The target is a response regulator from a Chloroflexota bacterium, or possibly one domain of it.

Target sequence: MTSDEPEATTHNETNRQTILLVVDDDEDIGEFIAQALKDETPYQVLHVTDAARALETINSIKPSLFILDYSLPGIDGLKLADHLHLVEGLETIPIVMMSAVSPPAKEMRKRKITFLSKPFELNDLFATIEKLLAEQKK

The binder is a nanobody (VHH) of 118 residues.

Starting sequence: QVQLQESGGGLVQPGGSLRLSCAASGSGFLTDPLGWYRQVPGKERELVATINSNGRAAFADSARGRFTISRGNAKNTVYLQMNNLKPEDTAVYYCWSISPIRKGEETWGQGTQVTVSS

Folding the sequences together gives this model.
Amino acid sequence: MTSDEPEATTHNETNRQTILLVVDDDEDIGEFIAQALKDETPYQVLHVTDAARALETINSIKPSLFILDYSLPGIDGLKLADHLHLVEGLETIPIVMMSAVSPPAKEMRKRKITFLSKPFELNDLFATIEKLLAEQKK
Amino acid sequence: QVQLQESGGGLVQPGGSLRLSCAASGSGFLTDPLGWYRQVPGKERELVATINSNGRAAFADSARGRFTISRGNAKNTVYLQMNNLKPEDTAVYYCWSISPIRKGEETWGQGTQVTVSS
């Protein structure tokens, strides 16, 4: 019976759908992260394996947060972040950058990117995501 | 694979305008993100503007409000209209694309010089 939905529907003027986009060329790691997020959060989670796919994906969806691997084929995660933040409507969408090797400090300071050092605990990833999403909510 | 060739660069006075063209040939023009970078000697290439397959444009802060980017589908060409040019816009401008099919492989044109006289 779905009759209780009308009241909730008429009450929900704020239609926010939280979409996380994971960009990681390692299919095993990227899919593991995406699945862990799907299992532990109510968010929609998408995974793509390269920067060009990420740029194509944002044509049709508006992610609420990006989770980028620093090491990507073609352009790296920092250059991808620059491209994503140039897009109208995505300028302030938070980015978590995953890397085994710390990017140069000056490059991180120029960009408002949250760095997550590999290896990381999944709970640290979850906490980072929740913090960043809470900061975005108005 | 797409191949890119720029044209339209030249010498212009401050406050002037130029229109750069990027002719694309080969496969991928309709599906690949395209855009423009620029490079001042001694510096890294700098992203200026991009346009995706559905015409959605994006601009660096230095270009926003002064430059526009568009597609001419009939000619497989991307245009960068540059207005109110300043001496700091002097650079080699490169057309750029990135291929989803080739796992994010970049393609660059040969570059076209823009010089804004001081």

The site spans two helical stretches of the target, A51 to N59 and K79 to L86, plus nearby loops. Numbering runs sequentially along each chain and follows no antibody scheme. Every structure and effect on binding here is computed rather than measured. Each mutant is made from, and compared with, the best design so far, called the incumbent.

## Mutant 1: position 100

We begin with P to L at position 100, in CDR3, where proline rests against the target's A52 and R53. If this substitution is made, the nanobody is predicted to bind better, so the mutant becomes the incumbent. Leucine keeps those contacts and adds target E56, probably because its longer side chain reaches farther along the helix.

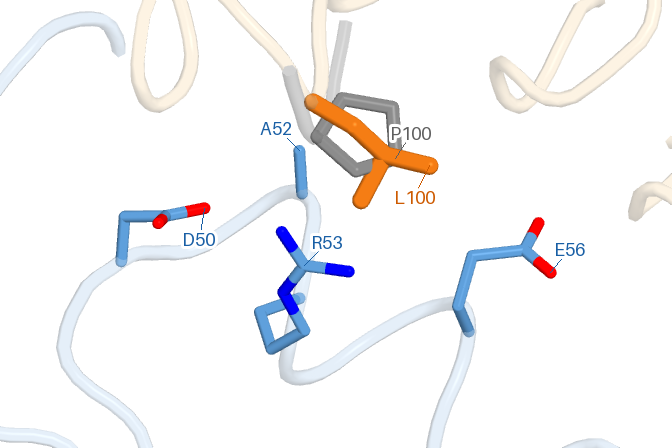
P to L at position 100, with the old side chain gray, the new one orange, and target D50, A52, R53 and E56 blue. In every panel, a dashed line is a polar contact in that particular model; a bond that most other predictions lack is treated as absent in the text.

## Mutant 2: position 104

Consider G to S at position 104, a CDR3 glycine that only grazes the target around D50 and I75. Predicted affinity is essentially unchanged, and the incumbent stays. Serine hydrogen-bonds to target D50 and the backbone of A51 and A52. However, binder I98 loses target A51 and binder K103 loses target D50, which may cancel the gain.

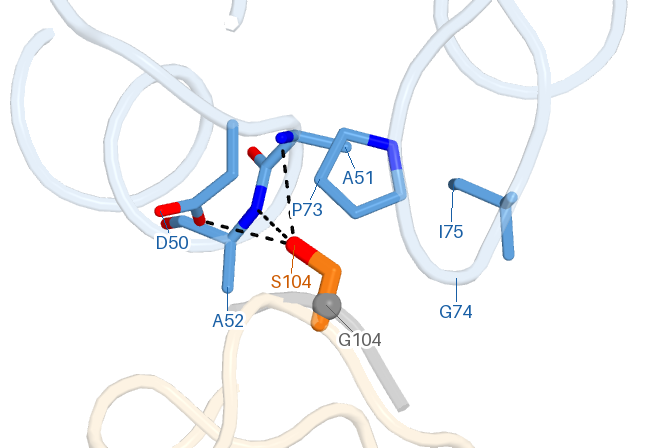
G to S at position 104, beside target D50, A51, A52 and I75.

## Mutant 3: positions 58, 103 and 104

This mutant combines A to G at position 58, K to Y at position 103 and G to N at position 104. The CDR2 alanine touches target L86 and V87, the lysine meets target D50, and the glycine makes little contact. Swapping these in should leave an equally good binder, by prediction, so none is kept. The asparagine contacts target D50 and P73 while positions 58 and 103 largely let go, suggesting an even trade.

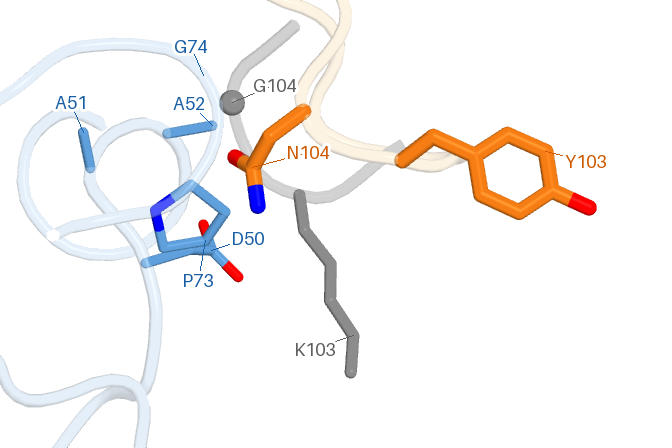
G to N at position 104 and K to Y at position 103, near target D50 and P73.

## Mutant 4: positions 32, 58 and 59

Next come D to T at position 32, A to L at position 58 and F to L at position 59. The alanine lies against target L86 and V87, while the aspartate and phenylalanine merely brush target E56 and L86, respectively. With these substitutions, predicted binding is far worse, and the incumbent stands. The mutant cannot be placed reliably on the target. Leucine may crowd position 58, but its effect is not isolated.

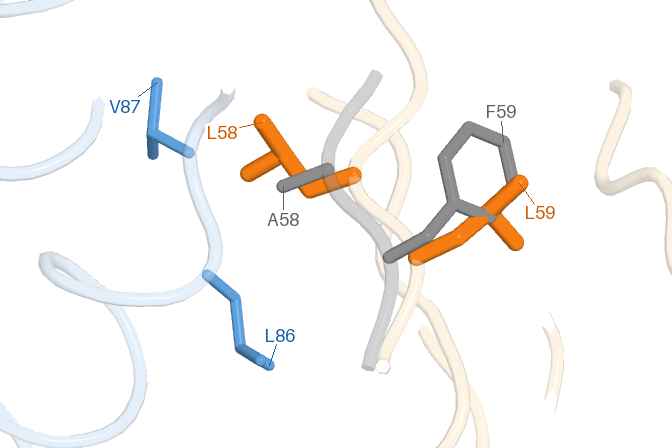
A to L at position 58 and F to L at position 59, with target L86 and V87.

## Mutant 5: position 106

Take E to P at position 106, whose CDR3 glutamate leans on target I75 and forms a salt bridge with target K79. Modelled affinity drops sharply, so glutamate stays. Proline touches target G74 instead, and binder Y37 also loses its contact with K79. Removing the charge pair and constraining the backbone may both hurt.

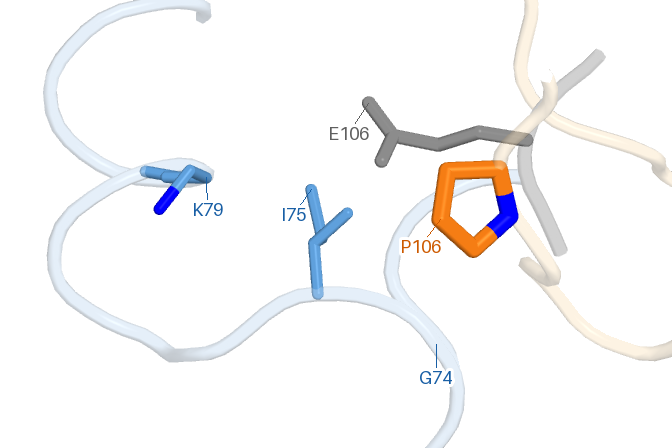
E to P at position 106, with target G74, I75 and K79.

## Mutant 6: position 58

A to N at position 58 replaces the alanine on target L86 and V87. Swapping it in yields a stronger predicted binder and a new incumbent. Asparagine touches the same residues, while binder E106 gains packing against target K79 and binder N52 loses a hydrogen bond to the target backbone. These contacts do not clearly explain the gain.

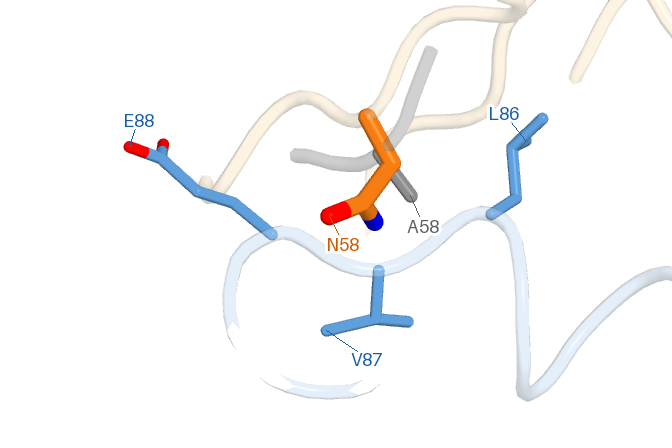
A to N at position 58, with target L86, V87 and E88.

## Mutant 7: positions 98, 99 and 103

Here CDR3 receives I to L at position 98, S to F at position 99 and K to T at position 103. On the target, the isoleucine covers A51, A52, L55 and I75, the serine skims A52, and the lysine touches D50. If all three are made, binding is expected to be far worse, so they are dropped. Leucine loses target L55, phenylalanine finds no stable partner, and threonine moves to target P73. Binder G104 also loses its backbone hydrogen bond with target I75, suggesting that the loop shifts.

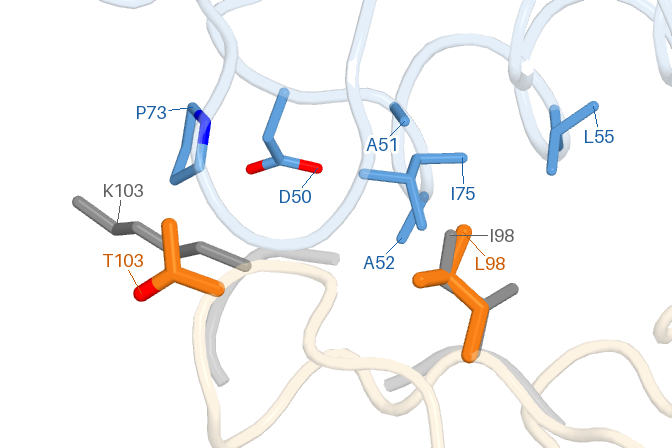
I to L at position 98 and K to T at position 103, with target D50, L55, P73 and I75.

## Mutant 8: positions 50, 56 and 58

Consider T to S at position 50, R to H at position 56 and N to Y at position 58, all in CDR2. The threonine contacts target L86, the arginine grazes target I58 and N59, and the asparagine sits on target L86 and V87. Computed affinity falls far below that of the incumbent, which remains. No dependable binding arrangement emerges. Tyrosine may be too bulky here, though either companion could be responsible.

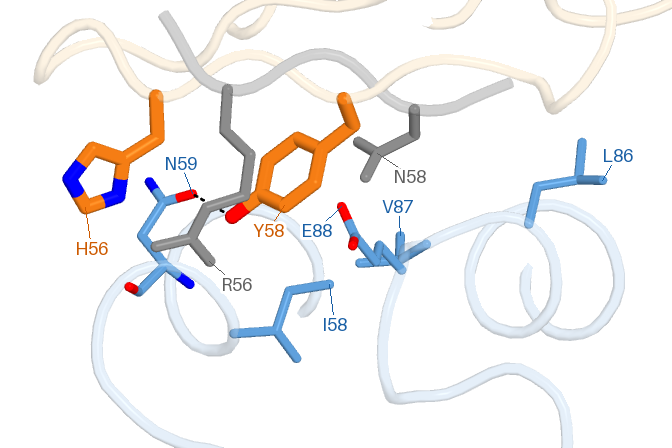
N to Y at position 58 and R to H at position 56, near target I58, N59, L86 and V87.

## Mutant 9: positions 52, 100 and 103

Now try N to H at position 52, L to V at position 100 and K to V at position 103. The asparagine hydrogen-bonds to target N59, the leucine meets target A52 and R53, and the lysine touches target D50. Swapping these in leaves a much weaker predicted binder, which is discarded. Its placement is uncertain, so a broken bond to N59 is only one possible cause.

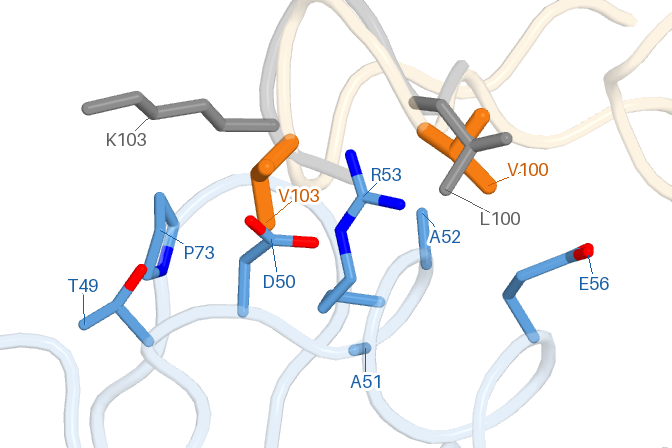
K to V at position 103 and L to V at position 100, overlaid on the earlier design's pose near target D50, A52 and R53.

## Mutant 10: positions 57, 98 and 104

This mutant joins A to G at position 57, I to L at position 98 and G to S at position 104. The alanine has no lasting contact, the isoleucine covers target A51, A52, L55 and I75, and the glycine shares a backbone hydrogen bond with I75. If these are made, the nanobody is predicted to bind better, and all three carry forward.

Position 57 stays free, leucine gives up target L55, and serine hydrogen-bonds to target D50 and the backbone of A51 and A52. Binder P33 now meets target L55, and binder N58 bonds to the backbone of target E88. No substitution earns sole credit. Serine alone is neutral in mutant 2, so any benefit it brings may depend on context.

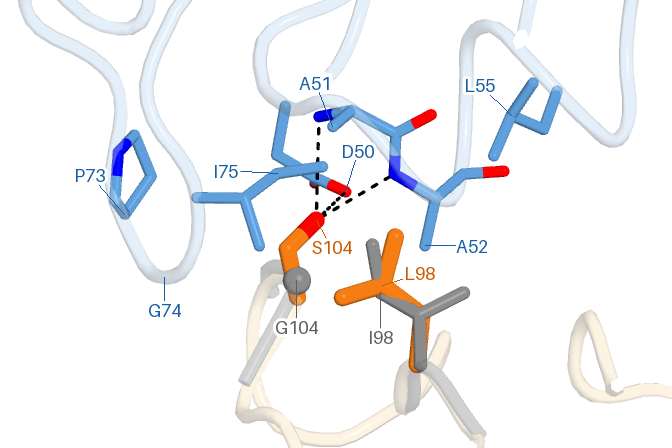
G to S at position 104 and I to L at position 98, with target D50, A51, A52 and I75.

## Mutant 11: positions 31, 96 and 106

Take T to Y at position 31, W to Y at position 96 and E to V at position 106. On the target, the threonine brushes E56, the tryptophan presses against H83, and the glutamate engages I75 and K79. Predicted affinity is greatly lowered, and the incumbent holds. The modelled complex is unreliable, but valine, like proline earlier, cannot form the salt bridge, which may contribute.

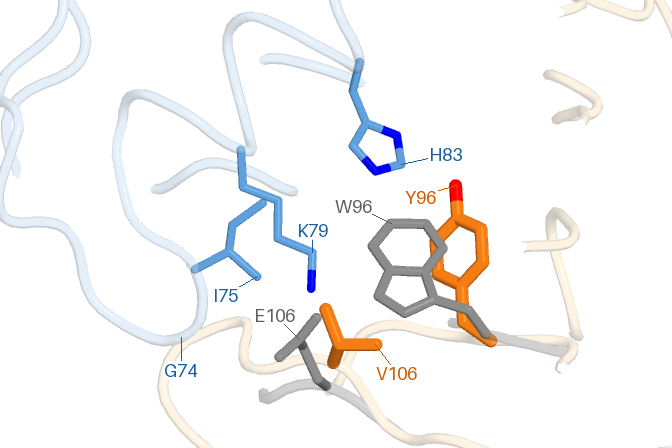
E to V at position 106 and W to Y at position 96, overlaid on the earlier design's pose near target I75, K79 and H83.

## Mutant 12: position 103

K to W at position 103 replaces a lysine that now only skims target D50, P73 and G74. Swapping it in gives a weaker predicted binder, so lysine stays. Tryptophan makes only glancing contact with those residues and target R53, which leaves the decline unexplained.

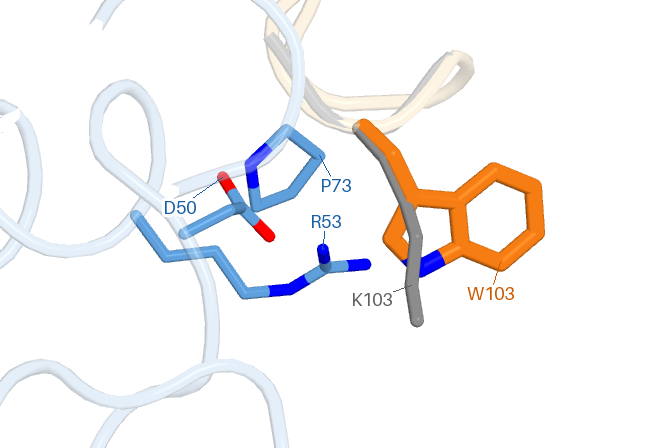
K to W at position 103, with target D50, R53 and P73.

## Mutant 13: position 98

L to E at position 98 alters the leucine nestled against target A51, A52 and I75. If it is made, modelled binding is far worse, and leucine is retained. No trustworthy pose results. A likely reason is that glutamate must shed water to enter a nonpolar patch that offers no compensating charge.

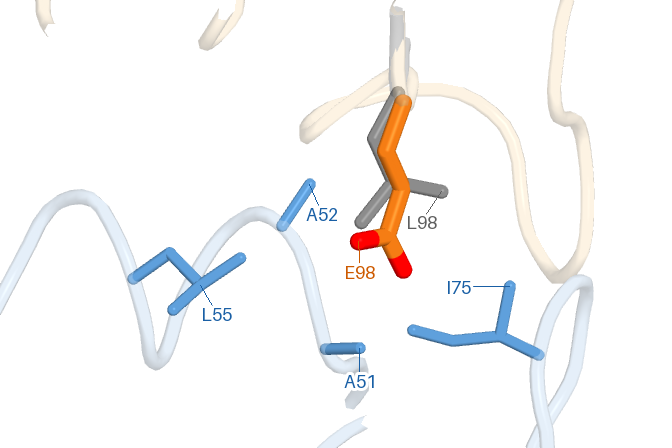
L to E at position 98, overlaid on the earlier design's pose near target A51, A52, L55 and I75.

## Mutant 14: positions 33, 53 and 98

Consider P to V at position 33, S to A at position 53 and L to Y at position 98. The CDR1 proline touches target A52 and L55, the serine hydrogen-bonds to target N59, and the leucine covers target A51, A52 and I75. Expected affinity falls steeply, leaving the incumbent in place. The new contacts cannot be assigned with confidence. Alanine lacks the bonding hydroxyl and tyrosine may overfill the patch, but the effects cannot be separated.

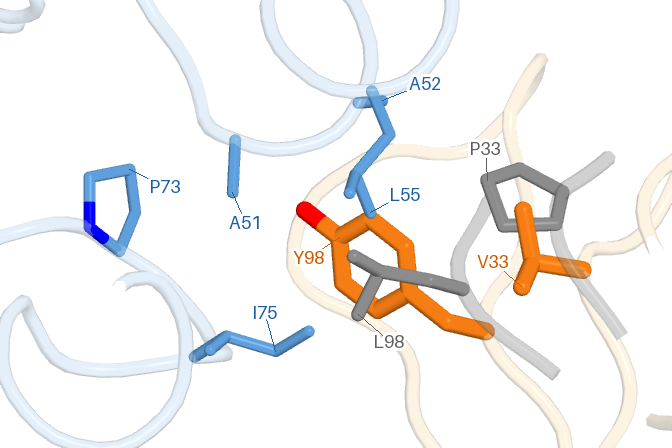
L to Y at position 98 and P to V at position 33, with target A51, A52, L55 and I75.

## Mutant 15: position 58

N to S at position 58 shortens a residue that touches target L86 and V87 and bonds to the backbone of E88. Swapping it in leaves a predicted binder about as good as the incumbent, which stays. Serine retains only the L86 contact, suggesting that the others are dispensable.

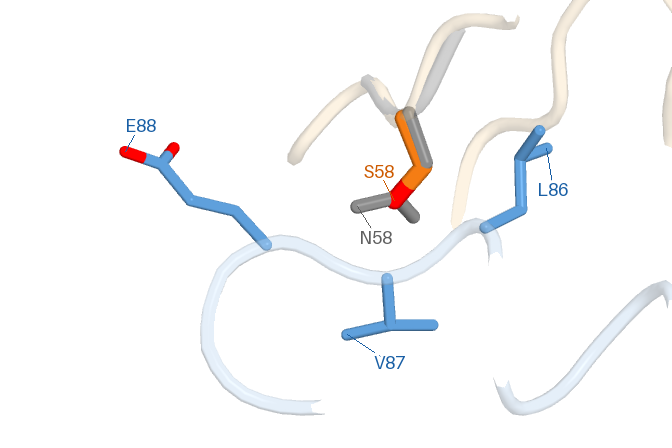
N to S at position 58, with target L86, V87 and E88.

## What the predictions favor

The best design overall is mutant 10, predicted to bind far better than the start, with a confidently modelled interface. It carries A to G at position 57, A to N at position 58, I to L at position 98, P to L at position 100 and G to S at position 104.

Final sequence: QVQLQESGGGLVQPGGSLRLSCAASGSGFLTDPLGWYRQVPGKERELVATINSNGRGNFADSARGRFTISRGNAKNTVYLQMNNLKPEDTAVYYCWSLSLIRKSEETWGQGTQVTVSS

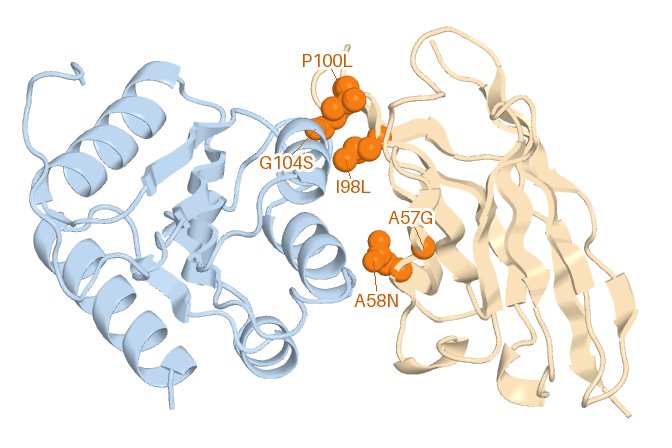
The final complex, with the target pale blue, the binder pale orange, and side chains that differ from the start as orange spheres.

The predictions favor nonpolar side chains over the target's A51, A52, L55 and I75, supplied by binder P33, L98 and L100. Polar partners surround this patch: binder S104 for target D50, binder N52 and S53 for target N59, and the acidic binder E106 for target K79. The binder's aromatic Y37 and W96 meet target H83, while its L47, T50 and a small polar residue at position 58 cover target L86.

The predictions disfavor glutamate at binder position 98, tryptophan at 103 and proline in place of the glutamate at 106. Bulky residues at 58 and aromatics at 98 or 99 also look risky, though that evidence comes only from combined substitutions.